# Minibinder variants against the abscisic acid receptor PYL4

The target is the abscisic acid receptor PYL4 from Arabidopsis thaliana.

Target sequence: MLAVHRPSSAVSDGDSVQIPMMIASFQKRFPSLSRDSTAARFHTHEVGPNQCCSAVIQEISAPISTVWSVVRRFDNPQAYKHFLKSCSVIGGDGDNVGSLRQVHVVSGLPAASSTERLDILDDERHVISFSVVGGDHRLSNYRSVTTLHPSPISGTVVVESYVVDVPPGNTKEETCDFVDVIVRCNLQSLAKIAENTAAESKKKMSL

Starting binder: GEEEERGIALIAEKFLEQLSALNGGTLTDGMVDEAVDHFMYIAKVAAKIAGVPVTEEELKELRKKAKKIHKKELKKIKAARAARGESN

Structure prediction before any mutation:
Amino acid sequence: MLAVHRPSSAVSDGDSVQIPMMIASFQKRFPSLSRDSTAARFHTHEVGPNQCCSAVIQEISAPISTVWSVVRRFDNPQAYKHFLKSCSVIGGDGDNVGSLRQVHVVSGLPAASSTERLDILDDERHVISFSVVGGDHRLSNYRSVTTLHPSPISGTVVVESYVVDVPPGNTKEETCDFVDVIVRCNLQSLAKIAENTAAESKKKMSL
Amino acid sequence: GEEEERGIALIAEKFLEQLSALNGGTLTDGMVDEAVDHFMYIAKVAAKIAGVPVTEEELKELRKKAKKIHKKELKKIKAARAARGESN
């Protein structure tokens, strides 16, 4: 088993929370993750003293290629992220590392816009990562990694982890509780879209 | 003063629909109050992150809306269960 190093996390009762411990818990529920070092490698974050980190897992009843076709689109996050009003690629082509997107958030959320850089897009390993580099919001220095893994039972297991600065006045627990909800909402929407697509493809093939 | 359903109320509605859907097919009548409590916690955190003060009156109205939306989502879940059992 690969050793994972990180400085701290805000998932436990005031002690540092370790992403490896969270991944190990997911590996018990999803044994296919324990045989794939990609999860441990890509979900290790450098976590500063005023940051928190967390991870969310989502099982999706669709082939990995179907799920990946949606989540890999850096230029179209609103396809599954329902809190986004719009997205424009403002640097690069939107399909290569270093591309910049500007997203606009539906009115009334604690953010109006975010400028984000594509850090990893690995079609072979099914890894996408981005960093927030600007925007009108208070969730500074947000960075996430999403990985997809085959599952013989459900088809795909998605793991999304992140690190983010704790805004002034909030606790680590509050900050990650809020972001976890946003990530879970996004991944649940991704599941619905991918499962619907897979069902439609099956219907066409059975003609 | 007067209550206005601006900014936070509109976002609360969209956020509520997504959060209530997180329970998927597991939301039951008995779980609605807990789901509403969880939403109210997350909404307060979101307002704090945004630096937006909220009044107790706004929180009371938000809770009423949250309960209404969770009950609406529960109806959708029940309808989906019935459709699966009836469309065979």

All structures and binding outcomes here are computed predictions, and none has been measured in an experiment.

## I11->F, N23->E, A50->F, G85->E

With I11->F, N23->E, A50->F and G85->E, predicted binding is about the same as for the starting design, which remains the baseline. On binder helix 1, F11 keeps the contact with target G108 and adds L109. On helix 2, F50 reaches target F178 as well as P110. The new loop glutamates make little or no contact. Losses elsewhere, including binder L19 against target V181, may offset the added aromatic packing.

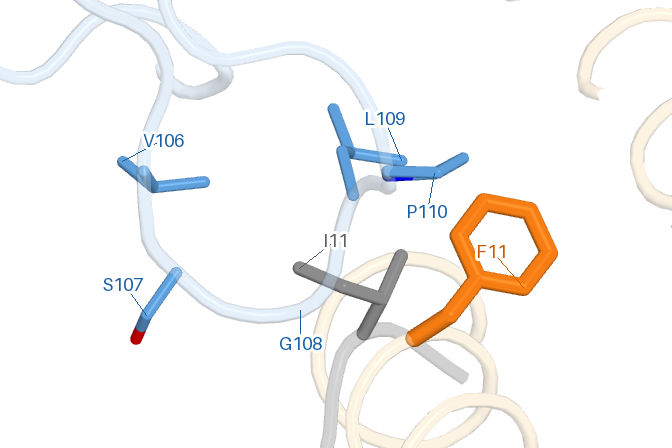
I11->F beside target V106 to P110, with the old side chain gray, the new one orange and target residues blue. Here and below, any dashes link polar atoms that lie close in one sampled model; the description keeps to bonds found in a majority of the models.

## I11->F, Q18->K, L19->M, V45->I

Combining I11->F, Q18->K, L19->M and V45->I is expected to leave affinity roughly unchanged, so the baseline stays. Binder F11 spreads over target G108, L109, P110 and F178, but K18 lacks the glutamine's contact with target C185. Binder M19 and I45 meet the same partners as their predecessors, while K48 loses its hydrogen bond to the target G169 backbone.

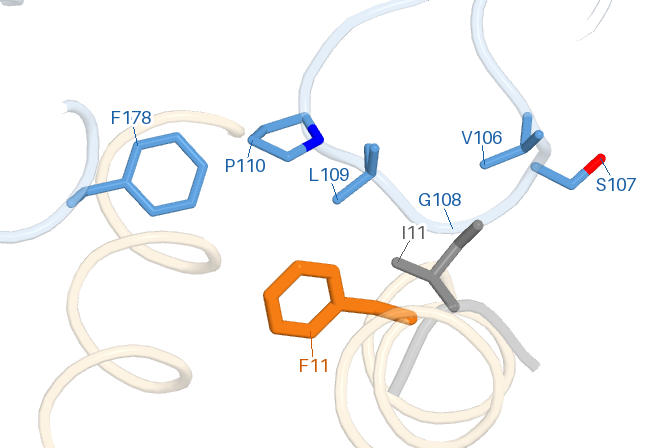
I11->F with target V106 to P110 and F178.

## V45->I

V45->I alone makes no appreciable difference to predicted binding and is not kept. The longer helix 2 side chain touches target F178 in addition to E174, while neighbouring binder A46 loses target P110. Packing appears to be redistributed with little net gain.

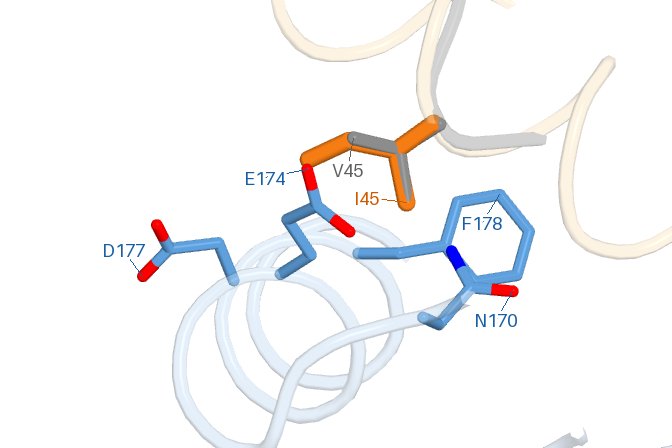
V45->I among target N170, E174, D177 and F178.

## E13->N

The E13->N mutant is expected to be a stronger binder and becomes the baseline. The helix 1 glutamate has no stable partner, whereas asparagine hydrogen-bonds to target K192.

The binder also shifts on the target. Its E3 gains a salt bridge to target K85 and a hydrogen bond to the S107 backbone, and its L10 settles against target H82. Binder I11, K14 and F15 leave target G108, V106 and F83, respectively. The benefit may owe as much to this repositioning as to the asparagine's own bond.

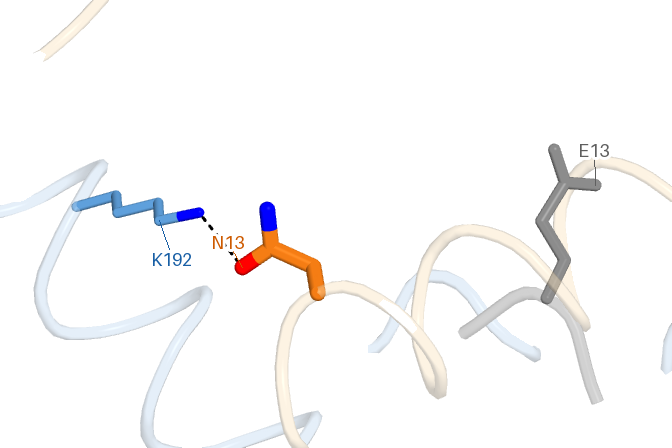
E13->N and target K192, with the old binder laid onto the new pose.

## L10->K, I11->F, H38->G, V45->I

Predicted binding is weaker with L10->K, I11->F, H38->G and V45->I, and the set is dropped. Binder K10 gives up leucine's packing against target H82 and F83, and position 11 moves from target F83 and V181 to the G108 to P110 loop. The pose shifts again, breaking the polar contacts of binder E3 and N13. Glycine at 38 could also loosen helix 2, though no single change can be blamed.

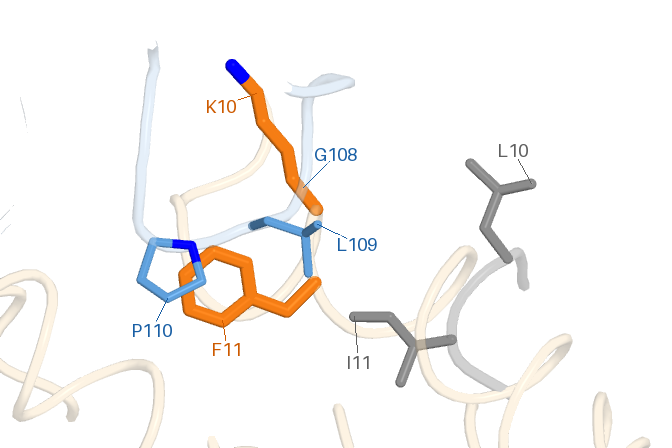
I11->F and L10->K near target G108, L109 and P110, with the old binder laid onto the new pose.

## G7->I, Q18->E, Y41->R, A50->Q

The mutant carrying G7->I, Q18->E, Y41->R and A50->Q is expected to bind about as well as the baseline, which stays. Where glycine only grazes target F83, binder I7 lies against F83, V106, G108 and L109. Binder E18 and R41 form salt bridges with target R184 and D177, respectively, and Q50 hydrogen-bonds to the target L109 backbone. The contacts do not explain why these additions bring no gain.

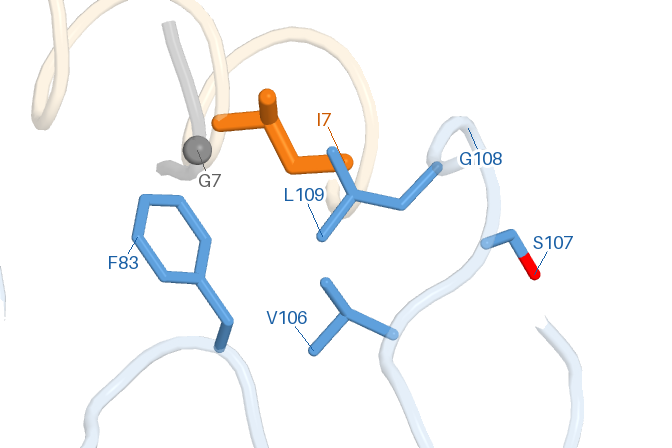
G7->I with target F83 and V106 to L109.

## G7->A, E34->K, V45->I, G51->Q

Together, G7->A, E34->K, V45->I and G51->Q are expected to enhance affinity slightly, and all four pass into the baseline. The methyl group of binder A7 rests on target F83, and Q51, in the loop after helix 2, turns a glancing contact with target R138 into packing and a hydrogen bond. Binder I45 meets target E174 as valine does, and position 34 stays off the interface. This mutant alone cannot apportion the credit.

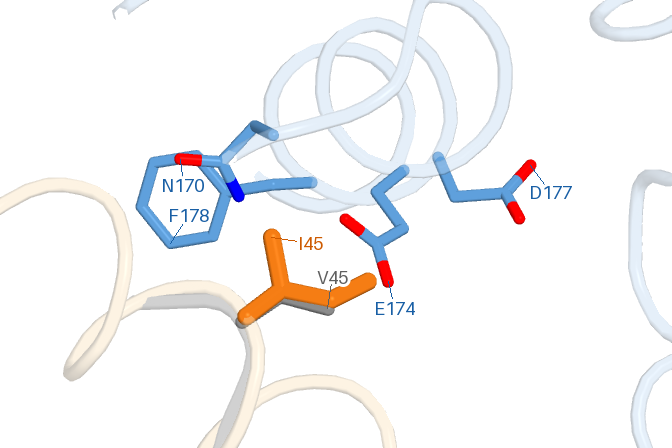
V45->I shown with target N170, E174, D177 and F178.

## A7->Q, Y41->R, A50->Q, E73->Q

With A7->Q, Y41->R, A50->Q and E73->Q, predicted binding is far weaker, so none is kept. Binder Q7 hydrogen-bonds to the target S107 backbone, while binder E3 loses its bonds to target S107 and K85. Binder R41 pairs with target D177, Q50 bonds to the backbone of target G108 and L109, and binder Q73 has no lasting contact.

Y41->R and A50->Q are tolerated in the earlier G7->I mutant, so displacement of E3 by Q7 is a plausible cause. The backgrounds differ, however, and the combination itself may be responsible.

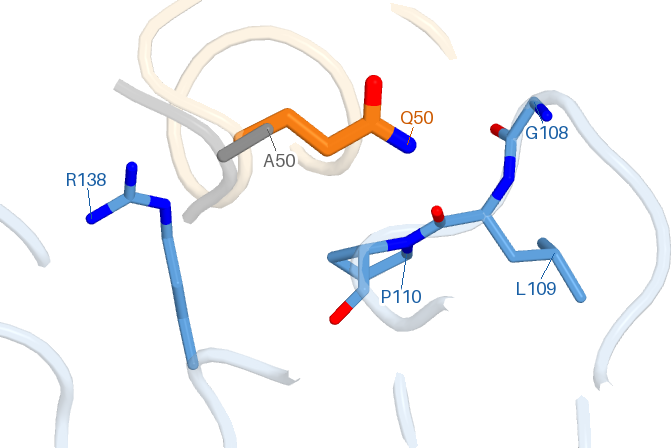
A50->Q beside target G108, L109, P110 and R138.

## A7->G

The reversion A7->G is expected to reduce affinity, and alanine stays. Without the methyl group, binder position 7 hardly reaches target F83. Binder E3 also loses its bond to the target S107 backbone, and I11 comes off target V181. This isolates a contribution from alanine, probably through packing and a greater helix-forming tendency than glycine's.

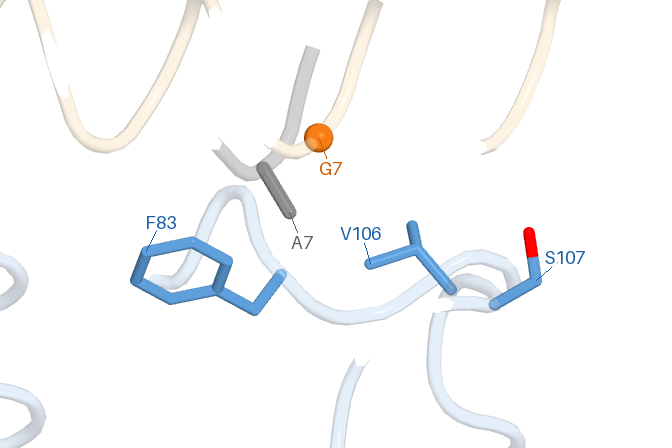
A7->G next to target F83, V106 and S107.

## K14->V

Predicted binding is stronger with K14->V, which joins the baseline. The helix 1 lysine lies along target V181, R184, C185 and Q188. Valine touches only R184 and C185, and binder N13 loses its hydrogen bond to target K192. Since contacts shrink, the likely benefit is that a nonpolar group replaces a positive charge beside target R184.

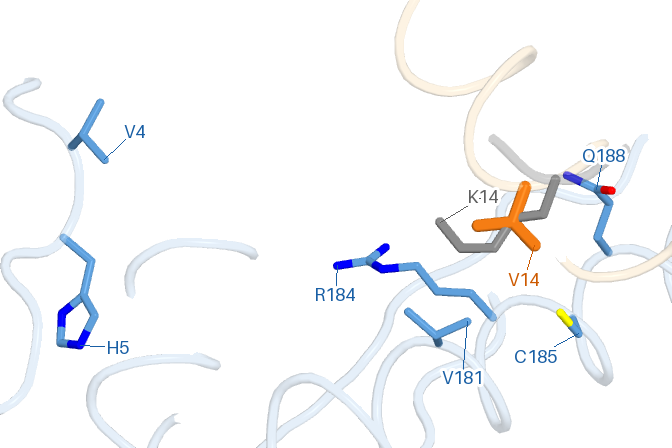
K14->V with target V4, H5, V181, R184, C185 and Q188.

## V14->F

V14->F leaves expected affinity about level, so the baseline keeps valine. The ring adds target V181 and Q188, and binder N13 and E17 both engage target K192. In exchange, binder I11 loses target V181 and binder I42 loses target D177. Position 14 seems to accept a larger nonpolar side chain without rewarding it.

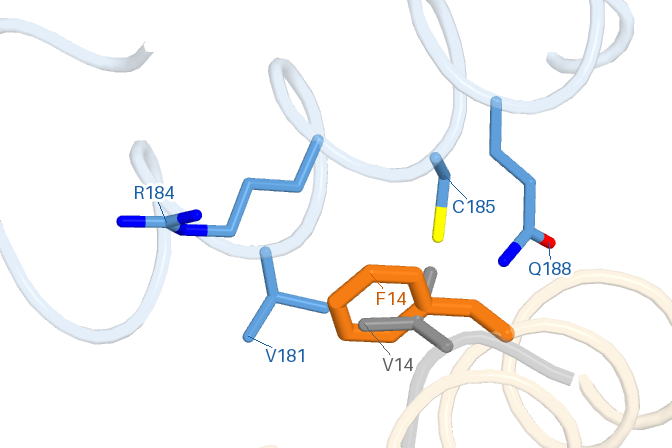
V14->F against target V181, R184, C185 and Q188.

## N13->E, V14->K, H70->F, K72->E

The mutant with N13->E, V14->K, H70->F and K72->E is expected to be a slightly weaker binder and is set aside. Binder E13 forms a salt bridge with target K192 and binder K14 hydrogen-bonds to target S189, while the helix 3 changes stay clear of the target. However, binder A7, I11 and I45 lose target F83, V181 and F178, respectively. The new polar contacts apparently fall just short of replacing that nonpolar packing.

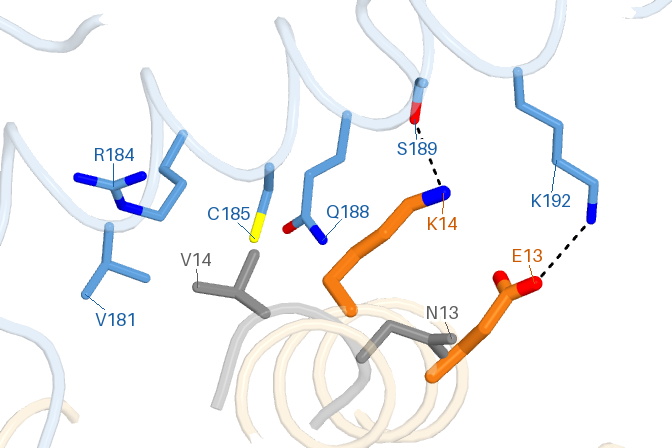
V14->K and N13->E with target V181, R184, C185, Q188, S189 and K192.

## I45->Y

I45->Y is expected to reduce affinity, so isoleucine remains. Tyrosine retains target E174 and F178, reaches N170 and hydrogen-bonds to T175. Yet binder A46 and I49 both lose target F178, which suggests that the bulky ring keeps its helix 2 neighbours from seating on this hydrophobic surface.

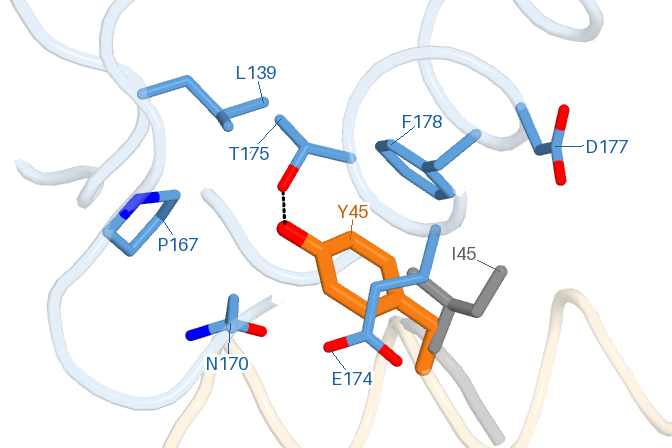
I45->Y among target L139, P167, N170, E174, T175, D177 and F178.

## A7->Q, L10->N, I11->W, K48->S

Predicted binding holds about steady with A7->Q, L10->N, I11->W and K48->S, and the baseline is unchanged. Binder Q7 and N10 both hydrogen-bond to target H82 but give up F83, while binder W11 covers target F178 as well as V181. Position 48 trades a salt bridge with target E174 for a hydrogen bond to N170. Binder E3 again loses its bonds to target S107, so neither that loss nor Q7 is always costly. The tryptophan may compensate here.

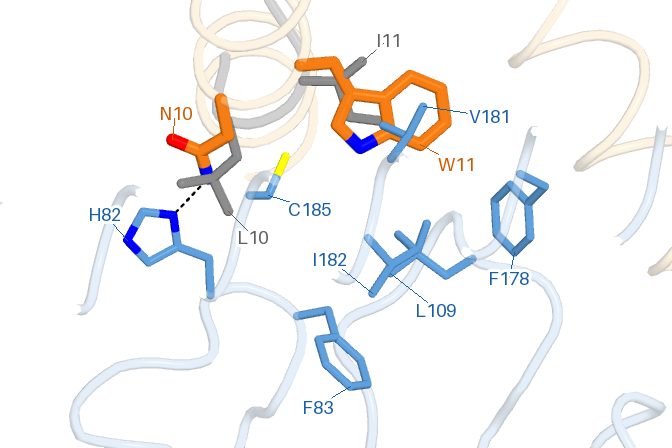
I11->W and L10->N with target H82, F83, L109, F178, V181, I182 and C185.

## Q51->Y

The Q51->Y mutant is expected to be a comparable binder and is not carried forward. Tyrosine lies against target R138 as glutamine does and adds a hydrogen bond to it, while binder I45 loses target F178. Either side chain seems to serve at this loop position.

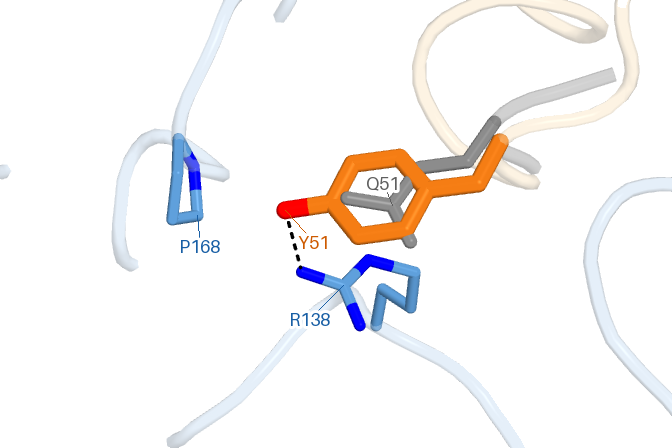
Q51->Y beside target R138 and P168.

## The final design and what PYL4 wants from a binder

The best design overall is the K14->V mutant, which carries G7->A, E13->N, K14->V, E34->K, V45->I and G51->Q. Its predicted binding is far stronger than that of the start, and its interface is modelled with confidence.

Final binder: GEEEERAIALIANVFLEQLSALNGGTLTDGMVDKAVDHFMYIAKIAAKIAQVPVTEEELKELRKKAKKIHKKELKKIKAARAARGESN

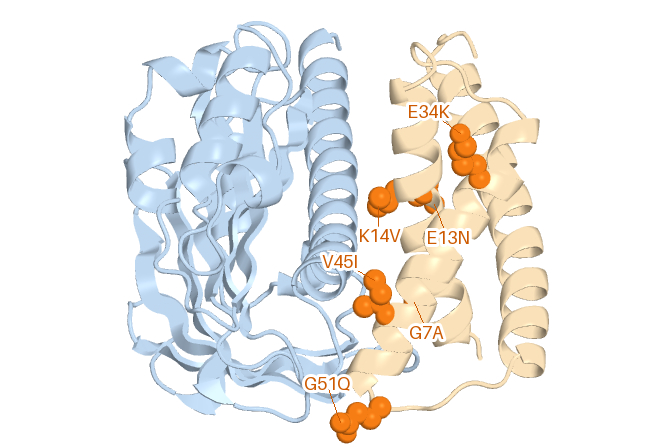
The final complex, with the target pale blue, the binder pale orange and side chains that differ from the start as orange spheres.

The predictions favor a nonpolar face built from two binder helices. On helix 1, A7 and L10 cover target F83, with L10 also on H82. Binder I11 and F15 meet target V181, and binder V14 rests on target R184 and C185. On helix 2, I42, I45, A46 and I49 surround target F178, while binder A46, I49 and A50 cover target P110.

Polar groups line the edges, where binder E3, Y41, K48 and Q51 meet target S107, D177, E174 and R138, respectively. Their individual worth is less certain.

Single changes give the clearest guidance. The predictions favor alanine over glycine at binder position 7, asparagine over glutamate at 13, a nonpolar residue over lysine at 14, and a compact branched side chain over tyrosine at 45. They also suggest avoiding added bulk or polar bonds that come at the expense of packing on target F83, F178 and V181.